Mutating a nanobody against a Chloroflexota LamG domain

The starting design was a 112-residue nanobody, and its target was a LamG domain-containing protein from Chloroflexota, possibly just one domain of that protein. All structures and changes in binding described here were computed, and none was checked by measurement.

Target: MDSTPPTATPPPSDTPPPTPTIVWFPPSATPTLRTIATHTAVPEMSPGIGAILFSDDFSDDSAWDTAVSDQGSAAISRSRLTLAAQPGVYLVSMNREATFGDFYAEITARPSLCRGDDSYGVIIRSTGDTFYRFTLTCSSMISAERIKSSVRLLMQEPIPSGDAPPGAPGEVRIGIWAAGNEMRLFLNGRFQFGINDPSSPDGAFGVFARGAGDTPVSVTFSDFIVYDVAYVAPTRTPQP

Starting nanobody: EVQLVESGGGLVQAGGSLRLSCVASGISLAFSFIAWYRQPPGNERDWVATISIGTTEYADSVKGRFTVSRDNAKNTLYLQMNSLEPEDTATYYCWDVFNEIWGQGTLVTVSS

In silico complex, binder last:
């Protein structure tokens, strides 16, 4: 617990108020009924979806970070990227070949070991200092955060989603629509929520998995596709 | 328990070089998403660089002068700082991005 930031620093005066401590710790209760009931979001049917910018069927391993150790692995085999980690490990694989600004991206995630608050998801528009993280837990919660200059800001508090698998085995097609300052999460083509932030309009894409409990986590990712987009205001009405 | 410990700071003349170390315990740096930050005296922390497994990004102010490298056998991250300027004077920290663990920092002073 004493992994505190440097002790030699003068006390920060005029610190920005509440964000570091309040937004990171879980809210006291899971919000209910504020999920936007999704309509059928059809990425290939959206007016703004254009040409393929990047695709990866994971038939070779040149585009993504990989590593193997006693604590886990990020490995590509059989046309899948598998992130497997011992308890307490946060494992990230970034795509090394491309960055994206305005886009619609999809990737399939299949948790095979995932319990409770274990989590997985995607990182977008990462510049190293700033990125956005979209998270699914194995208790069917979804959320989004911005990390900027070491400060985490909760952009979407955790909310339940019937489209997020409640554990393993499971399968979900994760979609991220990003145009200008707006970023929207889709699960299995259904809209979940949107966030708005101007901090990082372009950057790298990655995937992650985290073991939160005392058992290992394992999630495979496959079929990564990124499309060009134009700005498209939400014109499809979410279905109740 | 996850810990990061920086070392290698000190006093150096402008134009000089210095190598900082960040030793990790409780995590494997082979997987970690680690950033270097620095805090100049009386100022907020500034981002310096971030390294993932194979990808490194640098702040514009240090590109070409600073290089991050990793020795997985020693579970250690290095920051090689060349062509140092007085504006590089700061306490340097390594930070595990996803576990949100800071090191204690190491002071670098660049004299003119």
């Amino acid at each position: 617990m004493d992994s505190t930031p440097p002790t030699a620093t003068p006390p920060p005066s005029d610190t920005p108020p509440p964000t570091p401590t309040i937004v990171w710790f879980p809210p006291s209760a899971t919000p209910t009924l504020r999920t936007i009931a999704t309509h059928t979001a059809v990425p290939e049917m959206s007016p703004g979806i254009g040409a393929i910018l990047f695709s990866d069927d994971f038939s070779d391993d040149s585009a993504w970070d990989t590593a193997v150790s006693d604590q886990g692995s990020a490995a590509i085999s059989r046309s899948r990227l598998t992130l497997a980690a011992q308890p307490g490990v946060y494992l990230v694989s970034m795509n090394r070949e491309a960055t994206f600004g305005d886009f619609y991206a999809e990737i399939t995630a299949r948790p095979s070991l995932c319990r409770g608050d274990d989590s997985y998801g995607v990182i977008i528009r990462s510049t190293g200092d700033t990125f956005y993280r979209f998270t699914l837990t194995c208790s069917s919660m979804i959320s989004a955060e911005r990390i900027k200059s070491s400060v985490r800001l909760l952009m979407q508090e955790p909310i339940p989603s019937g489209d997020a698998p409640p554990g393993a085995p499971g399968e979900v097609r994760i979609g991220i629509w990003a145009a200008g300052n707006e970023m929207r999460l889709f699960l299995n083509g259904r809209f979940q929520f949107g966030i708005n932030d101007p901090s990082s309009p372009d950057g790298a894409f990655g995937v992650f998995a985290r073991g939160a409990g005392d058992t290992p986590v394992s999630v495979t990712f496959s079929d990564f596709i990124v499309y060009d987009v134009a700005y498209v205001a939400p014109t499809r009405t979410p279905q109740p | 328990e996850v810990q990061l410990v920086e070392s290698g700071g000190g006093l150096v003349q402008a134009g000089g070089s210095l190598r900082l170390s960040c030793v990790a315990s409780g995590i494997s740096l082979a997987f970690s998403f680690i950033a270097w930050y620095r805090q100049p005296p009386g100022n907020e922390r500034d981002w310096v660089a971030t390294i993932s497994i194979g990808t490194t990004e640098y702040a514009d102010s240090v590109k070409g002068r600073f290089t991050v490298s990793r020795d997985n056998a020693k579970n250690t991250l290095y920051l090689q700082m060349n062509s140092l300027e007085p504006e590089d004077t700061a306490t340097y920290y390594c930070w595990d991005v996803f576990n949100e663990i800071w090191g204690q920092g190491t002071l670098v002073t660049v004299s003119s």

Residues are numbered sequentially along each chain, not by an antibody scheme. The nanobody sat across the target's strands and neighbouring loops. In CDR1, Phe31 lay over the stretch from target Ala67 to Ser73, while CDR2 reached the loops carrying target Asp65 and Gly128. In CDR3, Phe98 rested on a largely hydrophobic patch including target Tyr90, Val92, Ile123 and Phe131, and Glu100 formed a salt bridge with target Arg152. Framework residues Tyr37, Trp47 and Trp102 met the loops around target Asp129 and Ser150.

A script chose the mutations, each time applying them to the best design so far, called the baseline. Mutated positions always belong to the nanobody.

Design 1. Phe33→Leu, in CDR1, was predicted to destabilize the complex. The original ring had leaned against target Phe131, and with leucine there was no reliable pose to inspect. Leucine is still hydrophobic but is smaller and lacks a flat aromatic face, so it may have filled this spot less well. The baseline stayed.

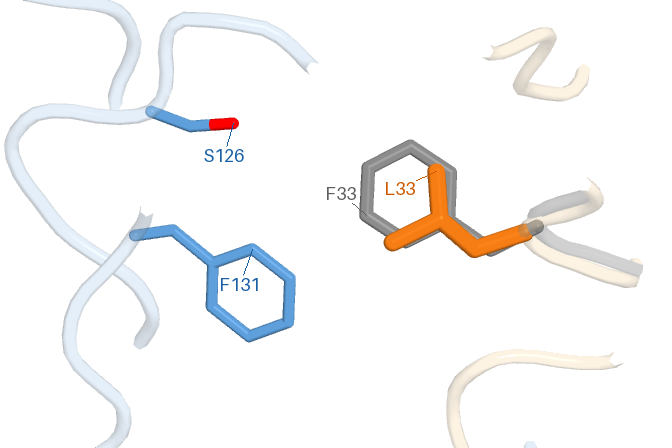
Phe33→Leu near target Ser126 and Phe131, with the old side chain in gray, the new one in orange and target residues in blue. The close-ups each come from a single predicted structure, whose polar contacts are dashed; some don't hold up in repeat predictions, and the text doesn't count them.

Design 2. Phe31→Gly, also in CDR1, was predicted to be severely damaging. Phenylalanine had covered target Leu91 and much of the segment from Ala67 to Ser73. The variant could not be placed with confidence and was dropped. Glycine offers no side chain to bury and makes a loop more flexible, and either could have contributed.

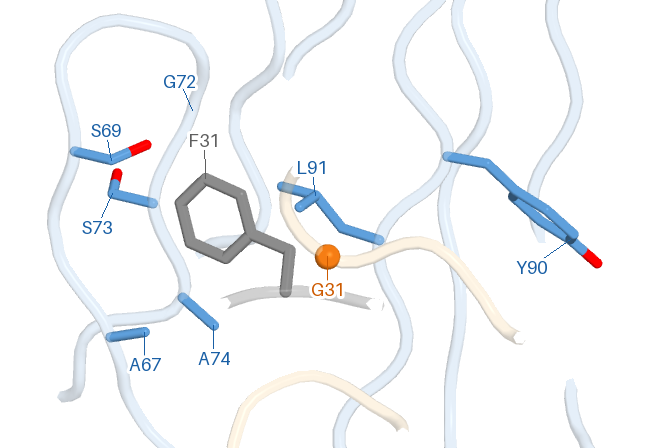
Phe31→Gly beside target Ala67, Ser69, Gly72 and Leu91.

Design 3. The CDR2 mutation Ile53→Arg was predicted to destabilize the complex greatly. Isoleucine had nestled against target Asp65 and Ala67. Arginine might seem a natural partner for the aspartate, but no trustworthy pose emerged. Perhaps a long, charged side chain fitted poorly where a compact, nonpolar one had sat. Ile53 was retained.

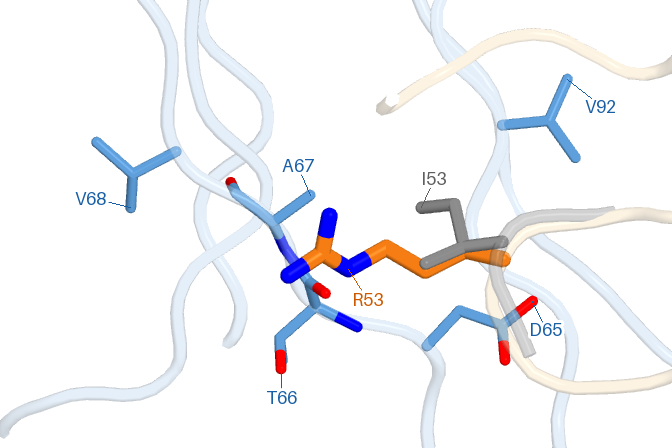
Ile53→Arg, with the variant laid onto the earlier pose, near target Asp65, Ala67 and Val92.

Design 4. Ala30→Ser, in CDR1, was predicted to be tolerated, with no real gain or loss. Alanine had only grazed target Ala67, and serine made no consistent contact, as might be expected for a small swap at the rim. Elsewhere, nanobody Arg45 picked up hydrogen bonds to target Ser149 and Ser150 without evident benefit. The baseline was unchanged.

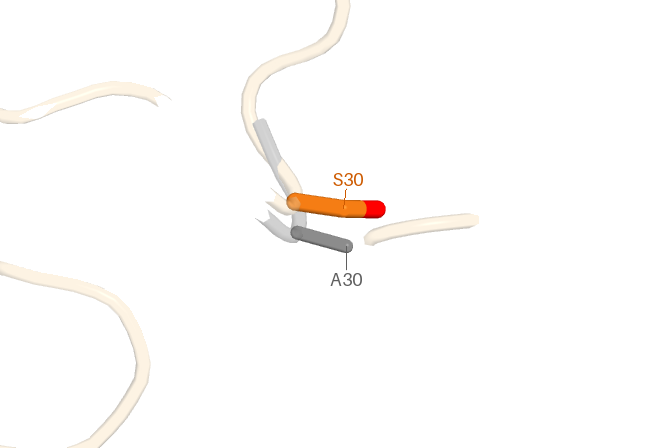
Ala30→Ser, with no target residue close enough to be drawn.

Design 5. Together, Ser52→Tyr in CDR2 and Asn99→Tyr in CDR3 were predicted to be about neutral. Ser52 had hydrogen-bonded to target Asp65. The longer tyrosine instead lay against target Met94 and hydrogen-bonded to Ser126 and the Gly128 backbone. Position 99 remained marginal, brushing target Gly88, while nanobody Phe98 lost touch with target Phe131. Gains and losses may have cancelled, and neither mutation was kept.

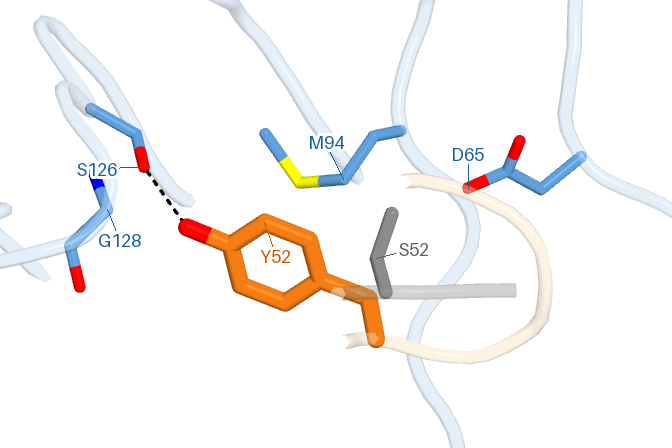
Ser52→Tyr among target Asp65, Met94, Ser126 and Gly128.

Design 6. The CDR1 pair Ser28→Tyr and Phe31→Ile was predicted to stabilize the complex. Tyr28 rested on target Gln71, as serine had. Ile31 kept target Gln71 and Leu91 but gave up the rest of phenylalanine's footprint, and nanobody Glu57 drew away from target Thr127. These contacts did not explain the gain, and neither mutation could be credited alone. Still, position 31 evidently did not need an aromatic ring. This became the baseline.

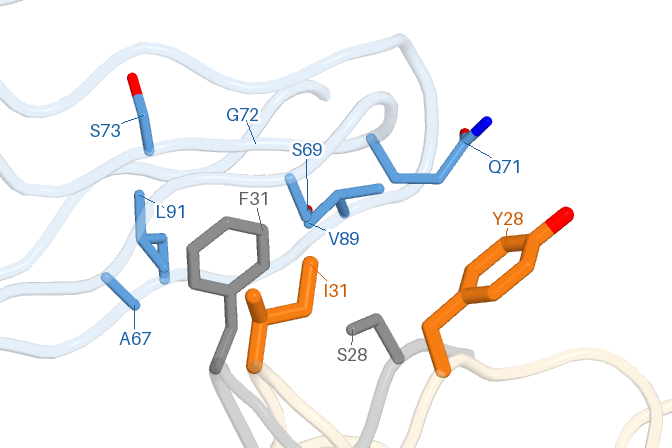
Phe31→Ile and Ser28→Tyr near target Ser69, Gln71 and Leu91.

Design 7. Combining Thr50→Ala and Gly54→Leu, both in CDR2, was predicted to be highly damaging. Thr50 had sat against target Gly128 and hydrogen-bonded to its backbone, while Gly54 lay at the fringe of target Asp65 and Arg96. The variant had no dependable pose. Alanine lacks the hydroxyl for that bond, and leucine may have crowded or strained the loop, but the effects could not be separated. Both were discarded.

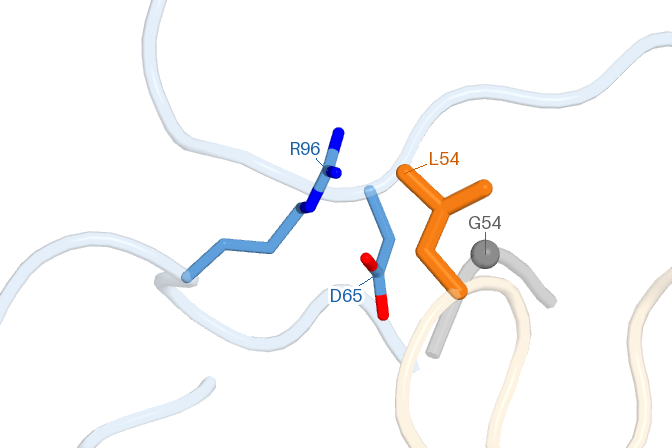
Gly54→Leu next to target Asp65 and Arg96.

Design 8. Phe33→Trp, in CDR1, was predicted to be advantageous. In the baseline, phenylalanine only just reached target Phe131, whereas tryptophan packed against Val92, Met94 and Phe131. The larger ring system probably filled this hydrophobic patch more completely, consistent with the poorer showing of leucine. Nanobody Trp47 also gained a hydrogen bond to the target Gly128 backbone, and Tyr37 lost its bond to target Asp129. Trp33 joined the baseline.

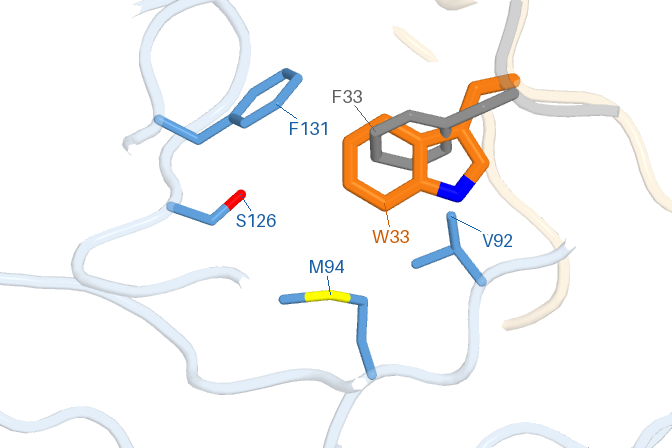
Phe33→Trp beside target Val92, Met94 and Phe131.

Design 9. With Tyr28→Gly in CDR1 and Ile53→Val in CDR2, the complex was predicted to be less stable. Tyr28 had come to lie on target Ser69 and Gln71, but glycine scarcely reached Ser69. Val53 kept target Asp65 and exchanged Ala67 for Arg96. The whole nanobody shifted, bringing its Asn99 against target Tyr90. Trimming both side chains plausibly removed useful packing, though either could have been responsible. The baseline held.

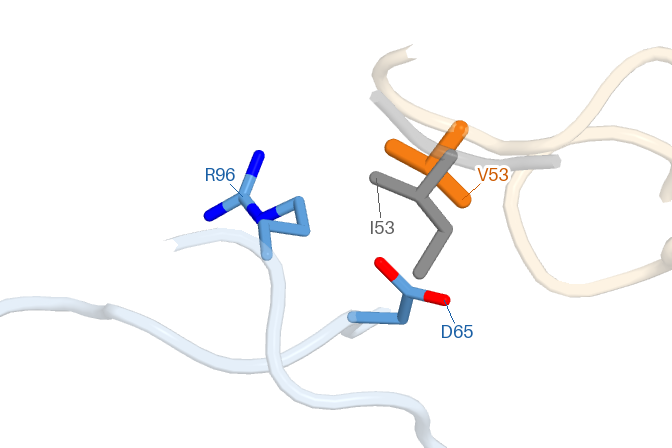
Ile53→Val near target Asp65 and Arg96, with the old nanobody laid onto the new pose.

Design 10. Thr50→Ser and Thr55→Pro, both in CDR2, were predicted to destabilize the complex sharply. Ser50 preserved the hydrogen bond to the target Gly128 backbone but lost threonine's packing there. Pro55 pressed against target Arg96, which threonine had hardly met. New contacts elsewhere, including a restored bond from nanobody Tyr37 to target Asp129, came with losses: Gly54's backbone bond to target Asp65, Trp33's contact with target Met94, and Tyr28's with target Ser69. Proline may have distorted the loop, or the missing methyl group may have mattered. Neither mutation went forward.

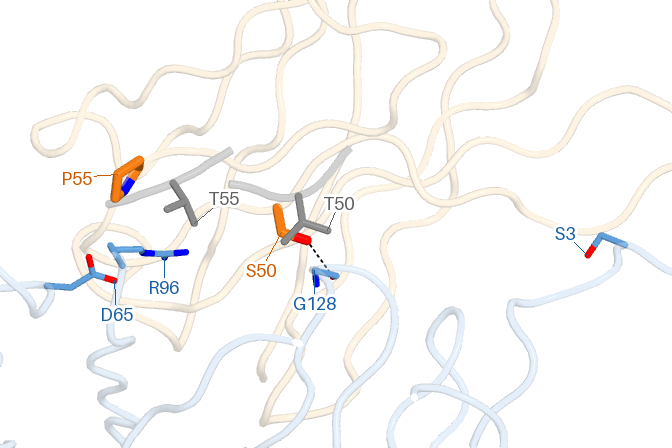
Thr50→Ser and Thr55→Pro near target Asp65, Arg96 and Gly128.

Design 11. Gly54→Asn in CDR2 with Glu100→Arg in CDR3 was predicted to be damaging. Asn54 touched target Asp65 and Arg96 but lacked glycine's backbone hydrogen bond to Asp65. At position 100, the salt bridge with target Arg152 gave way to two positive charges close together. Both changes were plausible liabilities, and an added contact between nanobody Phe98 and target Arg133 apparently did not compensate. The baseline remained.

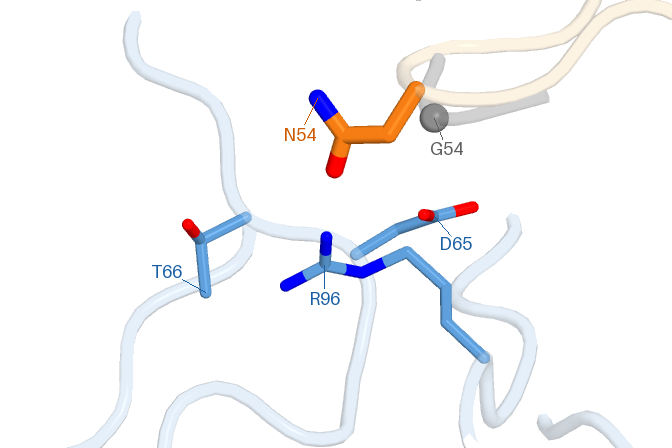
Gly54→Asn beside target Asp65, Thr66 and Arg96.

Design 12. A large destabilization was predicted for Trp33→Glu in CDR1. Tryptophan had covered target Val92, Met94 and Phe131, and the glutamate variant had no convincing pose. Burying a carboxylate against nonpolar side chains is costly, and much of the ring's surface was gone too. Trp33 stayed.

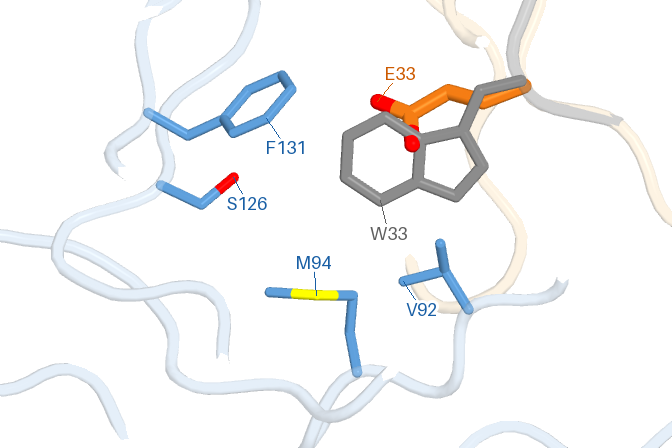
Trp33→Glu, with the variant laid onto the earlier pose, near target Val92, Met94 and Phe131.

Design 13. Tyr28→Arg in CDR1 and Thr55→Arg in CDR2 were jointly predicted to stabilize the complex. Arg28 kept tyrosine's packing on target Ser69 and Gln71 and added a salt bridge with Asp70. Where Thr55 had skimmed target Arg96, Arg55 hydrogen-bonded to the Asn95 backbone. Nanobody Glu57 also gained a bond to the target Gly128 backbone. Arginine's reach probably suited these polar loops, although the share of each mutation was unknown. Both entered the baseline.

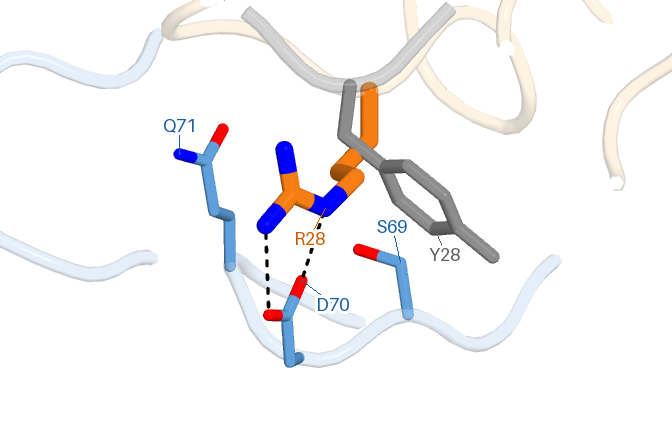
Tyr28→Arg beside target Ser69, Asp70 and Gln71.

Design 14. The CDR3 mutations Trp95→Leu and Asn99→Val were predicted to be very damaging. Trp95 had rested on target Ser150, which leucine barely reached, and Val99 lost asparagine's faint contact with target Gly88 and Tyr90. The pose moved, separating nanobody Trp33 from target Phe131 and Trp102 from target Ser150. The bulky Trp95 may have braced the interface, but it was never mutated alone. The pair was dropped.

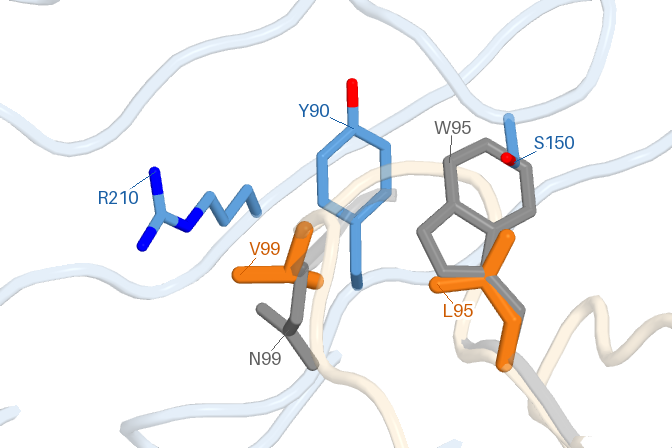
Trp95→Leu and Asn99→Val near target Tyr90, Ser150 and Arg210, with the old nanobody laid onto the new pose.

The best overall was design 13, carrying Ser28→Arg, Phe31→Ile, Phe33→Trp and Thr55→Arg. Its interface was modelled with confidence, and its predicted binding was far better than the starting design's.

Final nanobody: EVQLVESGGGLVQAGGSLRLSCVASGIRLAISWIAWYRQPPGNERDWVATISIGRTEYADSVKGRFTVSRDNAKNTLYLQMNSLEPEDTATYYCWDVFNEIWGQGTLVTVSS

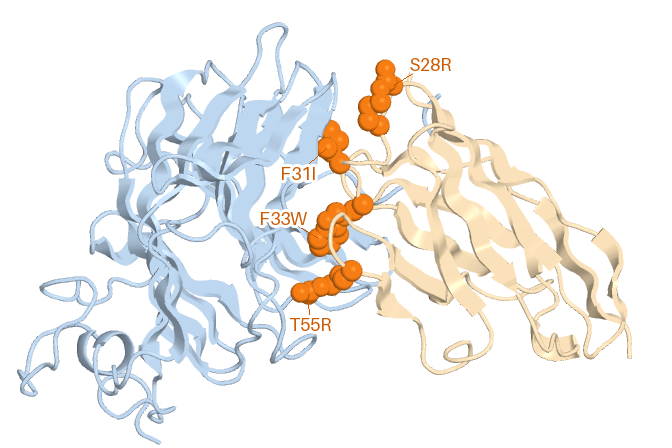
The final complex, with the target in pale blue, the nanobody in pale orange and side chains that differ from the start as orange spheres.

For this target, the predictions favor a hydrophobic centre with polar partners around it. The clearest preference is a large aromatic at nanobody position 33, with tryptophan covering target Val92, Met94 and Phe131. Beside it, the unmutated Val97 and Phe98 extend the hydrophobic contact. Position 31 suits a substantial nonpolar side chain against target Leu91, and position 53 suits isoleucine against target Asp65 and Ala67.

Around the edge, the evidence comes from paired mutations and is less certain. The predictions favor Arg28 near target Asp70, Arg55 reaching the target Asn95 backbone, and Glu100 opposite target Arg152. They also favor keeping Thr50 at target Gly128, Gly54 at target Asp65 and Trp95 at target Ser150. They argue against leucine or glutamate at 33, glycine at 31 and arginine at 53, and more tentatively against side chains at 54, proline at 55 and a positive charge at 100.